User: The target is an IclR helix-turn-helix domain-containing protein from Bradyrhizobium, possibly just one domain of it: MPQQPPKLYYIARLWIELSQQLERTMIPSTRARPSARSGLVQVGTAVFIGTVEDRPMTATNVADYIGIPRSTVIRHLRTLRRDGRVQEIGGALYRTSSRQLERMLRQDHRTAVKLVRSTSERLSRS
The starting binder is a nanobody: DVQLQASGGGSVQAGGSLRLSCVASQNISSFVYMGWYRQVPGSQRERVALILVEYTLYAGSVEGRFTISRDNAKNSIYLQMNNLKPEDSAVYYCRAIDDDEYWGQGTQVTVSS

Here is the predicted structure of the unmutated complex.
């Protein structure tokens, strides 16, 4: 009887693959492999959520939301702003730039939905 | 300099319909983020409906009753409002974002019971 991996295996693959998909638009291809790629994606994605909800976030809001130190969030926001992924608006609030919104919604959305659906199908198989 | 002009407001009985229009002074295909917001005196503006690239989002209170659409040829977005309720009474504003943020002048919607 062939062994199937535990369902957590498929969930772990989904998490990695979603993170890699979001990295493709969040981190410029010309940037050397930064040690903080995961943190950049987390911060950039939190800012995206706030932008879609029309509730732009401060660095403190992001830090509280994703559970990483505020100083780390500030460093990532500087990088993301320099790379044109986020923009600072009045009151030290951040939102996803228009160009980055377009990248995420045109390039990431369909693939991310497909990854979630295929994982759901594999979780249902026995 | 971008100008947005909202129109189509008015008074209507509960259960009625209205269609709001917002005409931009430039090609709206350059705006990734466009939408309709509303404000009751003494409250913050709240999001009603939004177009993000090809996706639409609605406030829960209007979902199924309101429809946002765009017509790039007419440089316009619209808000079709059906089955209107007194709590929909507000000043409605259109918004667009590119590198800068633009707001239209408001158009009053009044729904009487």
């Amino acid at each position: 009887m062939p062994q199937q991996p535990p369902k957590l295996y498929y969930i772990a693959r989904l998490w990695i693959e979603l993170s890699q998909q979001l990295e493709r638009t969040m981190i410029p291809s010309t940037r050397a492999r930064p040690s903080a790629r995961s943190g950049l994606v987390q911060v950039g994605t939190a800012v995206f959520i706030g932008t879609v909800e029309d509730r732009p976030m401060t660095a403190t809001n992001v830090a509280d939301y994703i559970g990483i130190p505020r100083s780390t969030v500030i460093r990532h926001l500087r990088t993301l702003r320099r790379d044109g992924r986020v923009q600072e608006i009045g009151g030290a609030l951040y939102r996803t730039s228009s160009r980055q919104l377009e990248r995420m919604l045109r390039q990431d959305h369909r693939t991310a939905v497909k990854l979630v659906r295929s994982t759901s199908e594999r979780l249902s198989r026995s | 300099d971008v100008q947005l002009q909202a129109s189509g407001g008015g008074s209507v009985q509960a259960g009625g319909s209205l269609r709001l229009s917002c005409v931009a002074s430039q090609n709206i295909s350059s705006f990734v983020y466009m939408g309709w917001y509303r404000q009751v005196p003494g409250s913050q503006r709240e999001r009603v409906a939004l177009i993000l690239v090809e996706y639409t989002l609605y406030a829960g209170s209007v979902e199924g009753r309101f429809t946002i659409s765009r017509d790039n040829a007419k440089n316009s977005i619209y808000l079709q409002m059906n089955n209107l309720k007194p709590e929909d009474s507000a000043v409605y504003y259109c918004r667009a974002i590119d590198d800068d943020e633009y707001w239209g002048q408001g158009t009053q919607v009044t729904v009487s019971s």
Where do they meet?

Expert: The site includes the target's helical residues T51 to E53, S98, L101, E102, L105, R106 and H109, its loop residue D54, and its strand residues Q87 and R95. Numbering is sequential along each chain, with no antibody scheme. All structures and binding effects here are computed estimates that only experiments could confirm.

Binder V32 in CDR1 rests against target S98, L101 and E102. In CDR2, binder L52 meets target V52, binder V53 lies on target E102, L105 and R106, and binder Y55 covers target L105 and H109, hydrogen bonding to the histidine.

From the framework, binder Y37 hydrogen bonds to target D54, and binder R47 to the backbone of target V52. In CDR3, binder R95 forms a salt bridge with target D54 but sits near the target's own R95. That target arginine also touches binder I97 and pairs with binder E101. Binder D98 makes a backbone hydrogen bond with target S98.

User: Taking the start as the running best, what do binder substitutions Y33→R and V53→S do?

Expert: The pair is computed to be unfavorable. Binder Y33 only grazes target T51, V52, D54 and L101, whereas V53 is well packed. A small polar serine might give up that packing, but the candidate has no reliable pose, and neither substitution can be blamed alone.

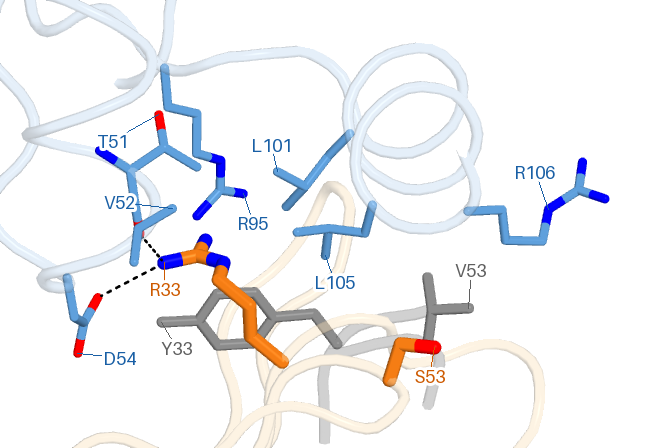
Binder Y33→R and V53→S near target T51, V52, D54, L105 and R106, with old side chains gray, new ones orange and target residues blue. Throughout, dashed lines are the polar contacts of just the one model drawn; some don't hold up in repeat predictions, and the text doesn't count them.

User: What about V32→F in CDR1?

Expert: It is computed to be unfavorable. The valine fits against target S98, L101 and E102, and with phenylalanine no dependable binding arrangement emerges. The ring may be too bulky for that space.

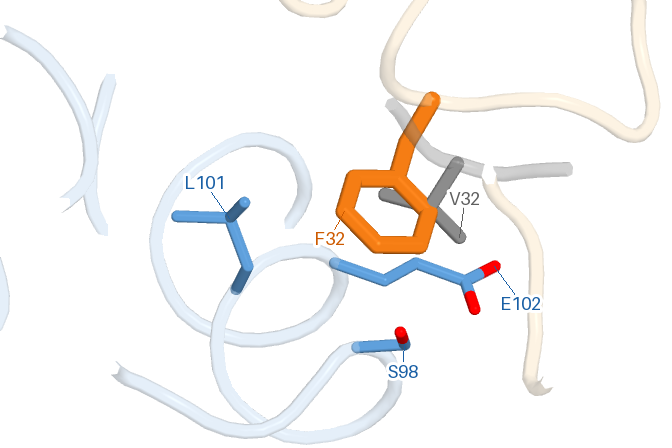
Binder V32→F with target S98, L101 and E102.

User: How does V53→R with E101→D fare?

Expert: The computed effect is about neutral, so the start remains the running best. Binder R53 gains a salt bridge with target E102, but loses the valine's contact with target L105 and approaches the positive target R106. The shorter binder D101 hardly reaches target R95. Binder V32 also leaves target L101, and binder Y55 loses its hydrogen bond. Gains and losses may cancel.

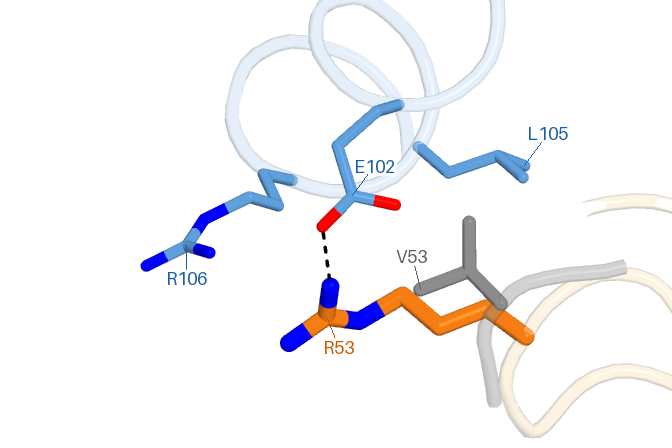
Binder V53→R with target E102, L105 and R106.

User: And V53→I with Y55→R?

Expert: This candidate is computed to be unfavorable. Both original residues lie on target L105, and no trustworthy pose shows what their replacements do. Isoleucine is a modest change, while arginine swaps a ring for a flexible, charged chain, but their effects cannot be separated.

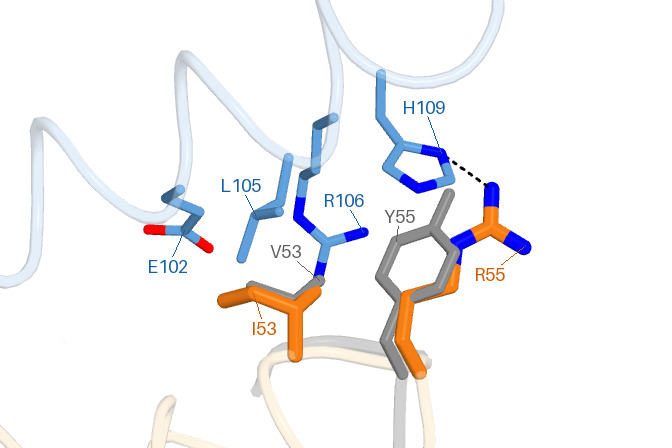
Binder V53→I and Y55→R with target E102, L105, R106 and H109.

User: Suppose Y55→R comes with Y33→F and I97→V.

Expert: Together they are computed to be unfavorable, and the pose is uncertain. Besides replacing the ring on target L105 and H109, they remove a hydroxyl at binder position 33 and shorten the residue against target R95. Y55→R is shared with the previous candidate, which makes it a suspect without isolating it.

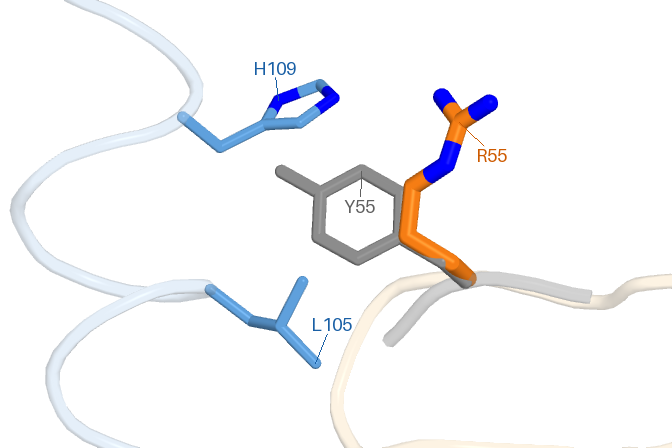
Binder Y55→R, laid onto the earlier design's pose, with target L105 and H109.

User: What happens with V32→P, Y55→W and E101→Q?

Expert: The combination is computed to be unfavorable. Proline constrains the CDR1 backbone, tryptophan enlarges the ring beside target H109, and glutamine removes the charge that pairs with target R95. Any of these could matter, and there is no reliable pose to settle it.

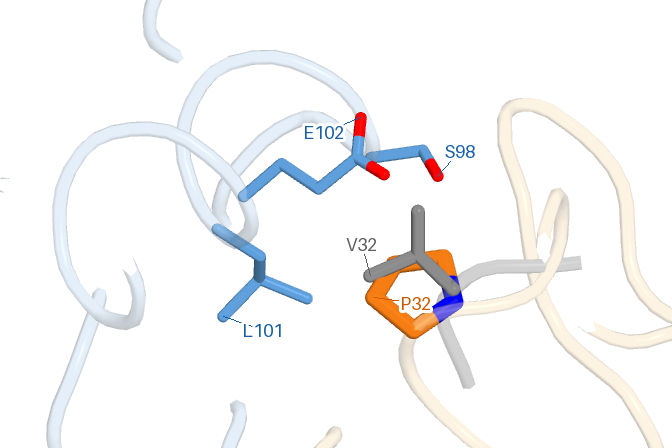
Binder V32→P with target S98, L101 and E102.

User: What does V53→L do by itself?

Expert: It is computed to be strongly favorable, and this candidate becomes the running best. Binder L53 keeps the valine's packing on target L105 and R106, though not on E102. Leucine reaches farther and branches farther from the backbone, so it may fit better against L105 and the nonpolar stretch of R106. The contacts alone do not explain a gain this large.

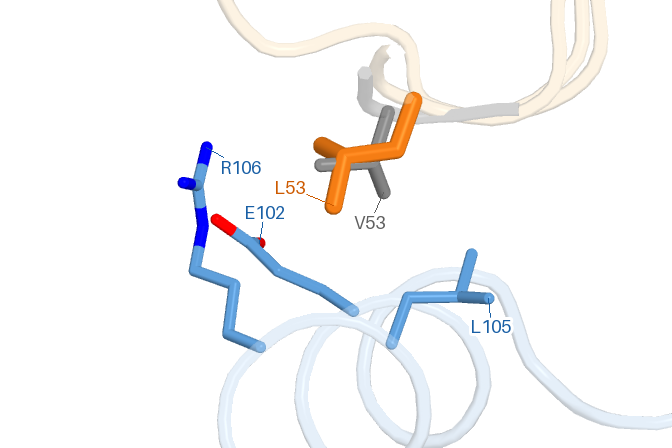
Binder V53→L with target E102, L105 and R106.

User: With L53 in place, what about Y55→Q?

Expert: That substitution is computed to be strongly unfavorable. The tyrosine lies across target L105 and H109 and hydrogen bonds to the latter, while glutamine merely brushes H109. A flexible amide apparently cannot replace the ring's broad surface.

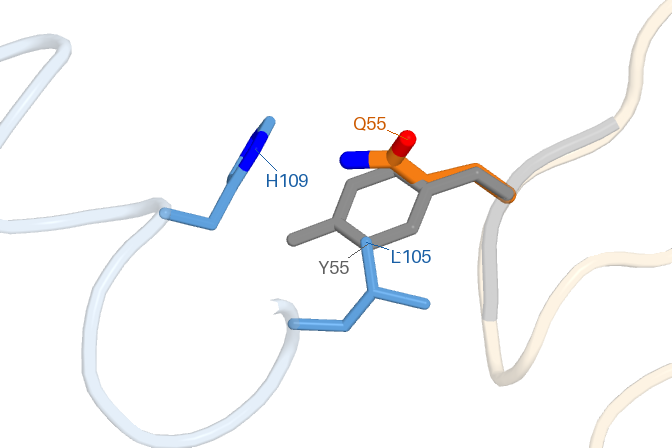
Binder Y55→Q with target L105 and H109.

User: How about Y33→L with D98→R?

Expert: These are computed to be very unfavorable, with no dependable pose. Binder Y33 lightly touches target T51 and D54, and binder D98 bonds through backbone to target S98. Reversing the charge could disturb CDR3 near the positive target R95, but the leucine may also contribute.

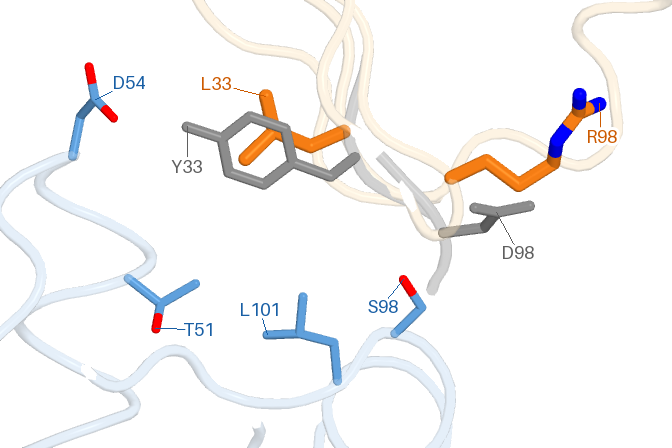
Binder D98→R and Y33→L with target T51, D54, S98 and L101.

User: And Y55→F, which removes only the hydroxyl?

Expert: It is computed to make essentially no difference, and the running best keeps tyrosine. Phenylalanine still covers target L105 and H109, without the hydrogen bond. Set beside the glutamine result, this suggests the ring matters much more than its hydroxyl.

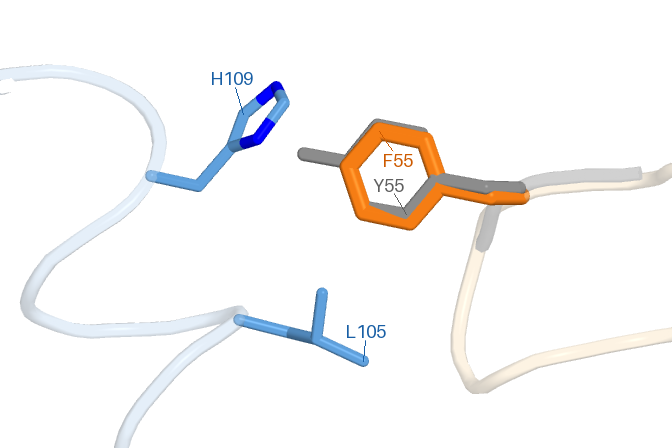
Binder Y55→F with target L105 and H109.

User: What does V32→N do?

Expert: Asparagine there is computed to be unfavorable. It hydrogen bonds to target S98, backbone included, but gives up the valine's packing on target L101. Binder D98 also loses its bond to that serine. The new polar contacts seem not to repay what they displace.

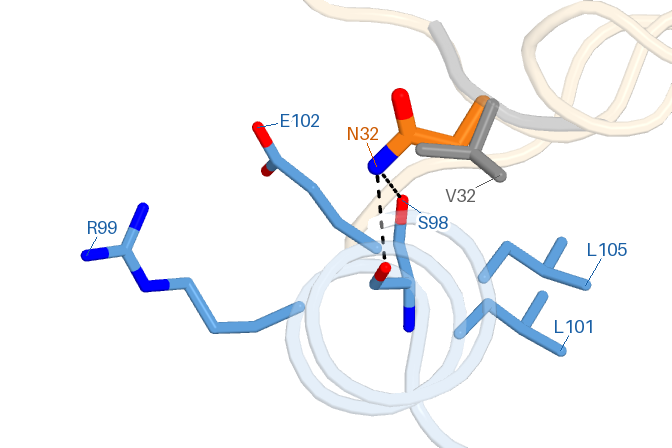
Binder V32→N with target S98, R99, L101, E102 and L105.

User: What about D100→N and E101→D in CDR3?

Expert: The pair is computed to be favorable, and both enter the running best. Binder D100 has no stable target contact, while N100 just touches target R95. Binder D101 keeps the salt bridge to that arginine this time, and binder L52 comes off target V52. Less crowding of negative charge in CDR3 might help, but the contacts give no clear explanation and neither substitution is isolated.

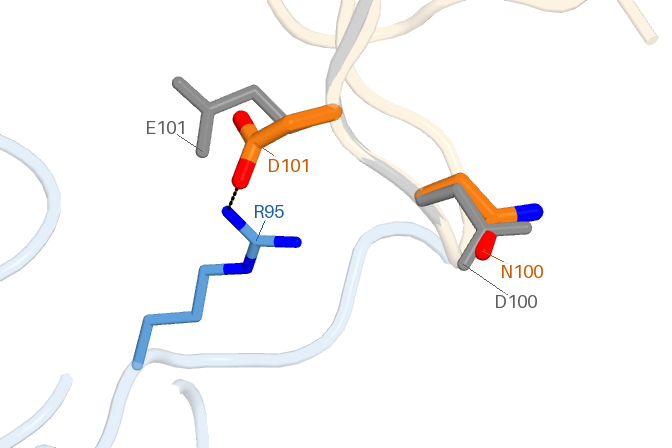
Binder E101→D and D100→N with target R95.

User: How does Y33→S fare on that background?

Expert: The change is computed to be strongly unfavorable. The tyrosine only skims target T51 and D54, and serine makes no lasting contact. Packing is lost between binder L53 and target R106, and between binder I97 and target R95. Binder V32 and D99 gain contacts with target S98, and binder L53 with target E102. A larger residue at 33 may support the surrounding loops in a way serine cannot.

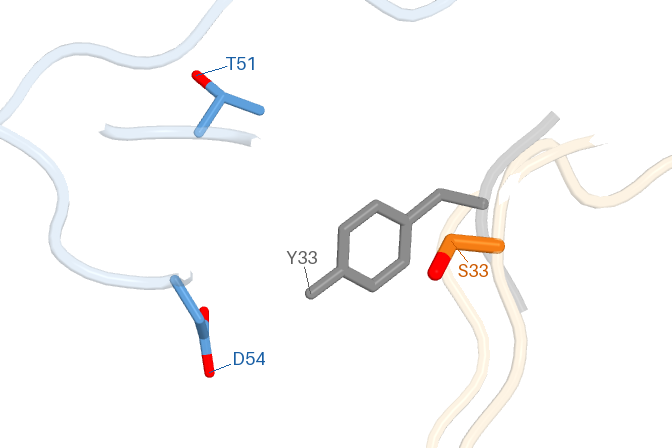
Binder Y33→S with target T51 and D54.

User: And Y33→Q, M34→L and Y55→F together?

Expert: This set is computed to be favorable, so all three carry into the running best. Binder Q33 packs against target L101, where the tyrosine only grazed T51 and D54. Binder position 34 has no stable target contact either way, and F55 still covers target L105 and H109. Binder V32 gains target S98 and binder L53 gains target E102, while binder I97 loosens from target R95. Since Y55→F was neutral earlier, the CDR1 changes are plausible contributors, though neither is tested alone.

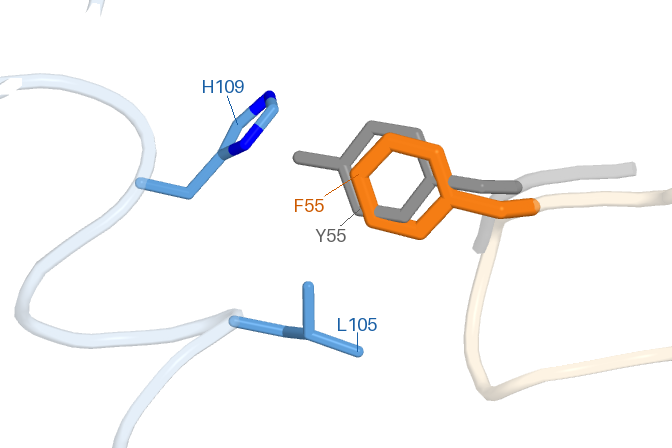
Binder Y55→F with target L105 and H109.

User: What follows from L53→F, R95→S and I97→K?

Expert: They are computed to be highly unfavorable. Binder F53 touches target E102, L105 and R106 just as leucine does, though perhaps with a poorer fit. Binder S95 removes one positive charge near target R95, but K97 introduces another. A new bond from binder D99 to the backbone of target S98 evidently does not compensate. No single cause is established.

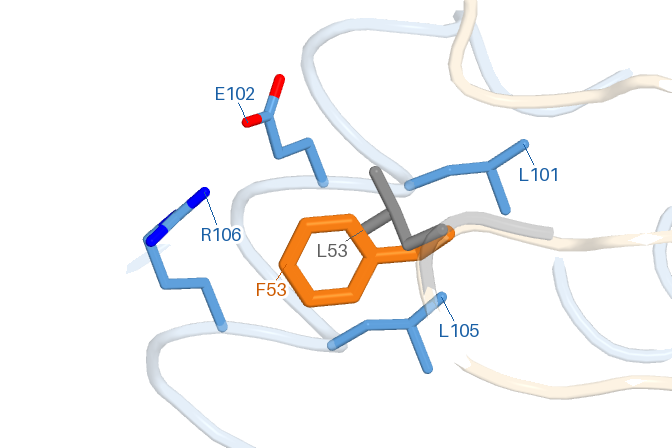
Binder L53→F with target L101, E102, L105 and R106.

User: What about F55→I?

Expert: Isoleucine is computed to be unfavorable. The phenylalanine spans target L105 and H109, whereas isoleucine scarcely meets L105 and loses H109. Being hydrophobic seems insufficient here without the ring's flat shape and reach.

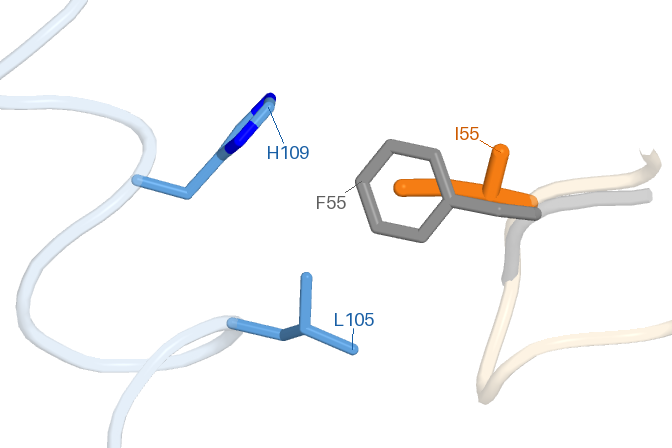
Binder F55→I with target L105 and H109.

User: And Q33→R with L53→G?

Expert: That pairing is computed to be strongly unfavorable. Binder R33 stays on target L101 and gains a salt bridge with target D54, but nears the positive target R95. Glycine abandons the leucine's packing, leaving a faint touch on target L105. Binder V32 loses target L101 and binder R47 loses packing on target D54, although binder L52 regains target V52. Emptying position 53 is a likely cost, but arginine may share the blame.

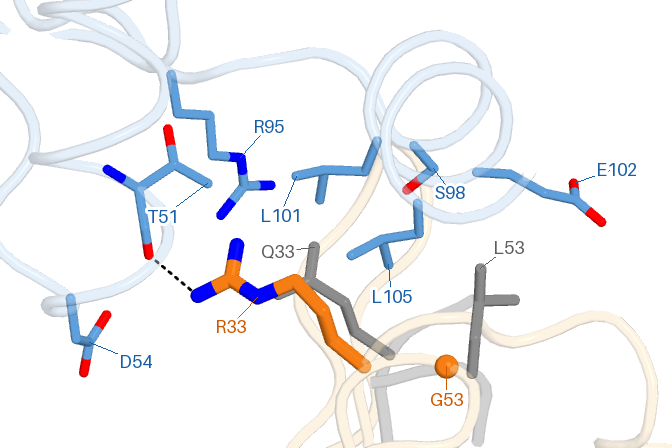
Binder Q33→R and L53→G with target D54, R95, L101, E102 and L105.

User: What do L52→P and R95→E do?

Expert: They are computed to be very unfavorable, and no reliable pose results. In the running best, binder L52 rests on target L105, and proline could distort CDR2. Glutamate at binder position 95 might seem suited to target R95, but it also adds charge to an already acidic loop. The cause remains unresolved.

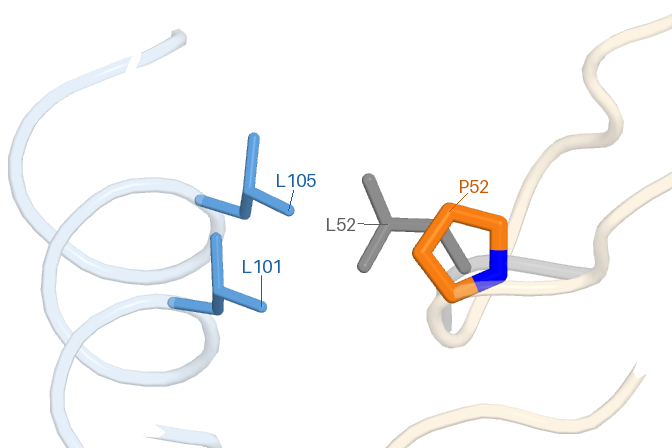
Binder L52→P, laid onto the earlier design's pose, with target L101 and L105.

User: Which design is best overall?

Expert: The one carrying Y33→Q, M34→L, V53→L, Y55→F, D100→N and E101→D. It is predicted to be far better than the start, with a confidently modelled interface.
Its sequence is: DVQLQASGGGSVQAGGSLRLSCVASQNISSFVQLGWYRQVPGSQRERVALILLEFTLYAGSVEGRFTISRDNAKNSIYLQMNNLKPEDSAVYYCRAIDDNDYWGQGTQVTVSS

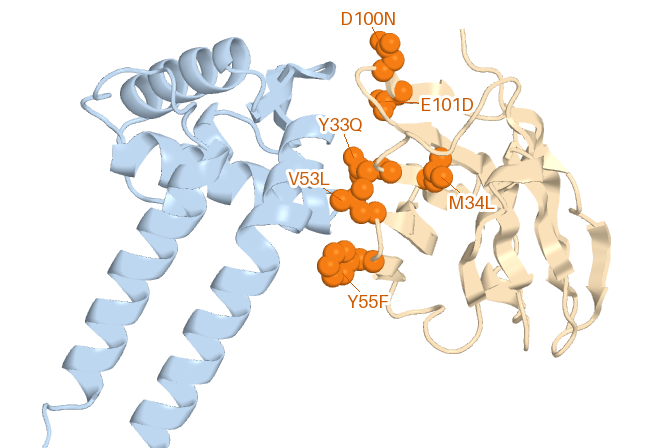
The final complex, with the target pale blue, the binder pale orange and side chains that differ from the start as orange spheres.

User: What does this target want from a binder?

Expert: The predictions favor well-fitted packing along the target helix bearing L101, L105 and H109. Leucine at binder position 53, against target E102, L105 and R106, has the clearest support, and binder L52 also rests on L105. Position 55 favors a ring, tyrosine or phenylalanine, across target L105 and H109. Position 32 favors compact, nonpolar valine against target S98 and L101. At 33, glutamine reaches target L101, though its benefit is seen only in combination.

Around that core, the best model keeps an acidic residue at binder 101 paired with target R95, backbone hydrogen bonds from binder D98 and D99 to target S98 and Q87 respectively, and binder R47 against target V52 and D54.

The predictions argue against phenylalanine or asparagine at binder position 32, serine at 33, and glutamine or isoleucine at 55. Prolines in CDR1 or CDR2 and extra positive charge near target R95 also call for caution, although they appear only alongside other substitutions. No candidate that trades packing on this helix for a new hydrogen bond or salt bridge is predicted to come out ahead.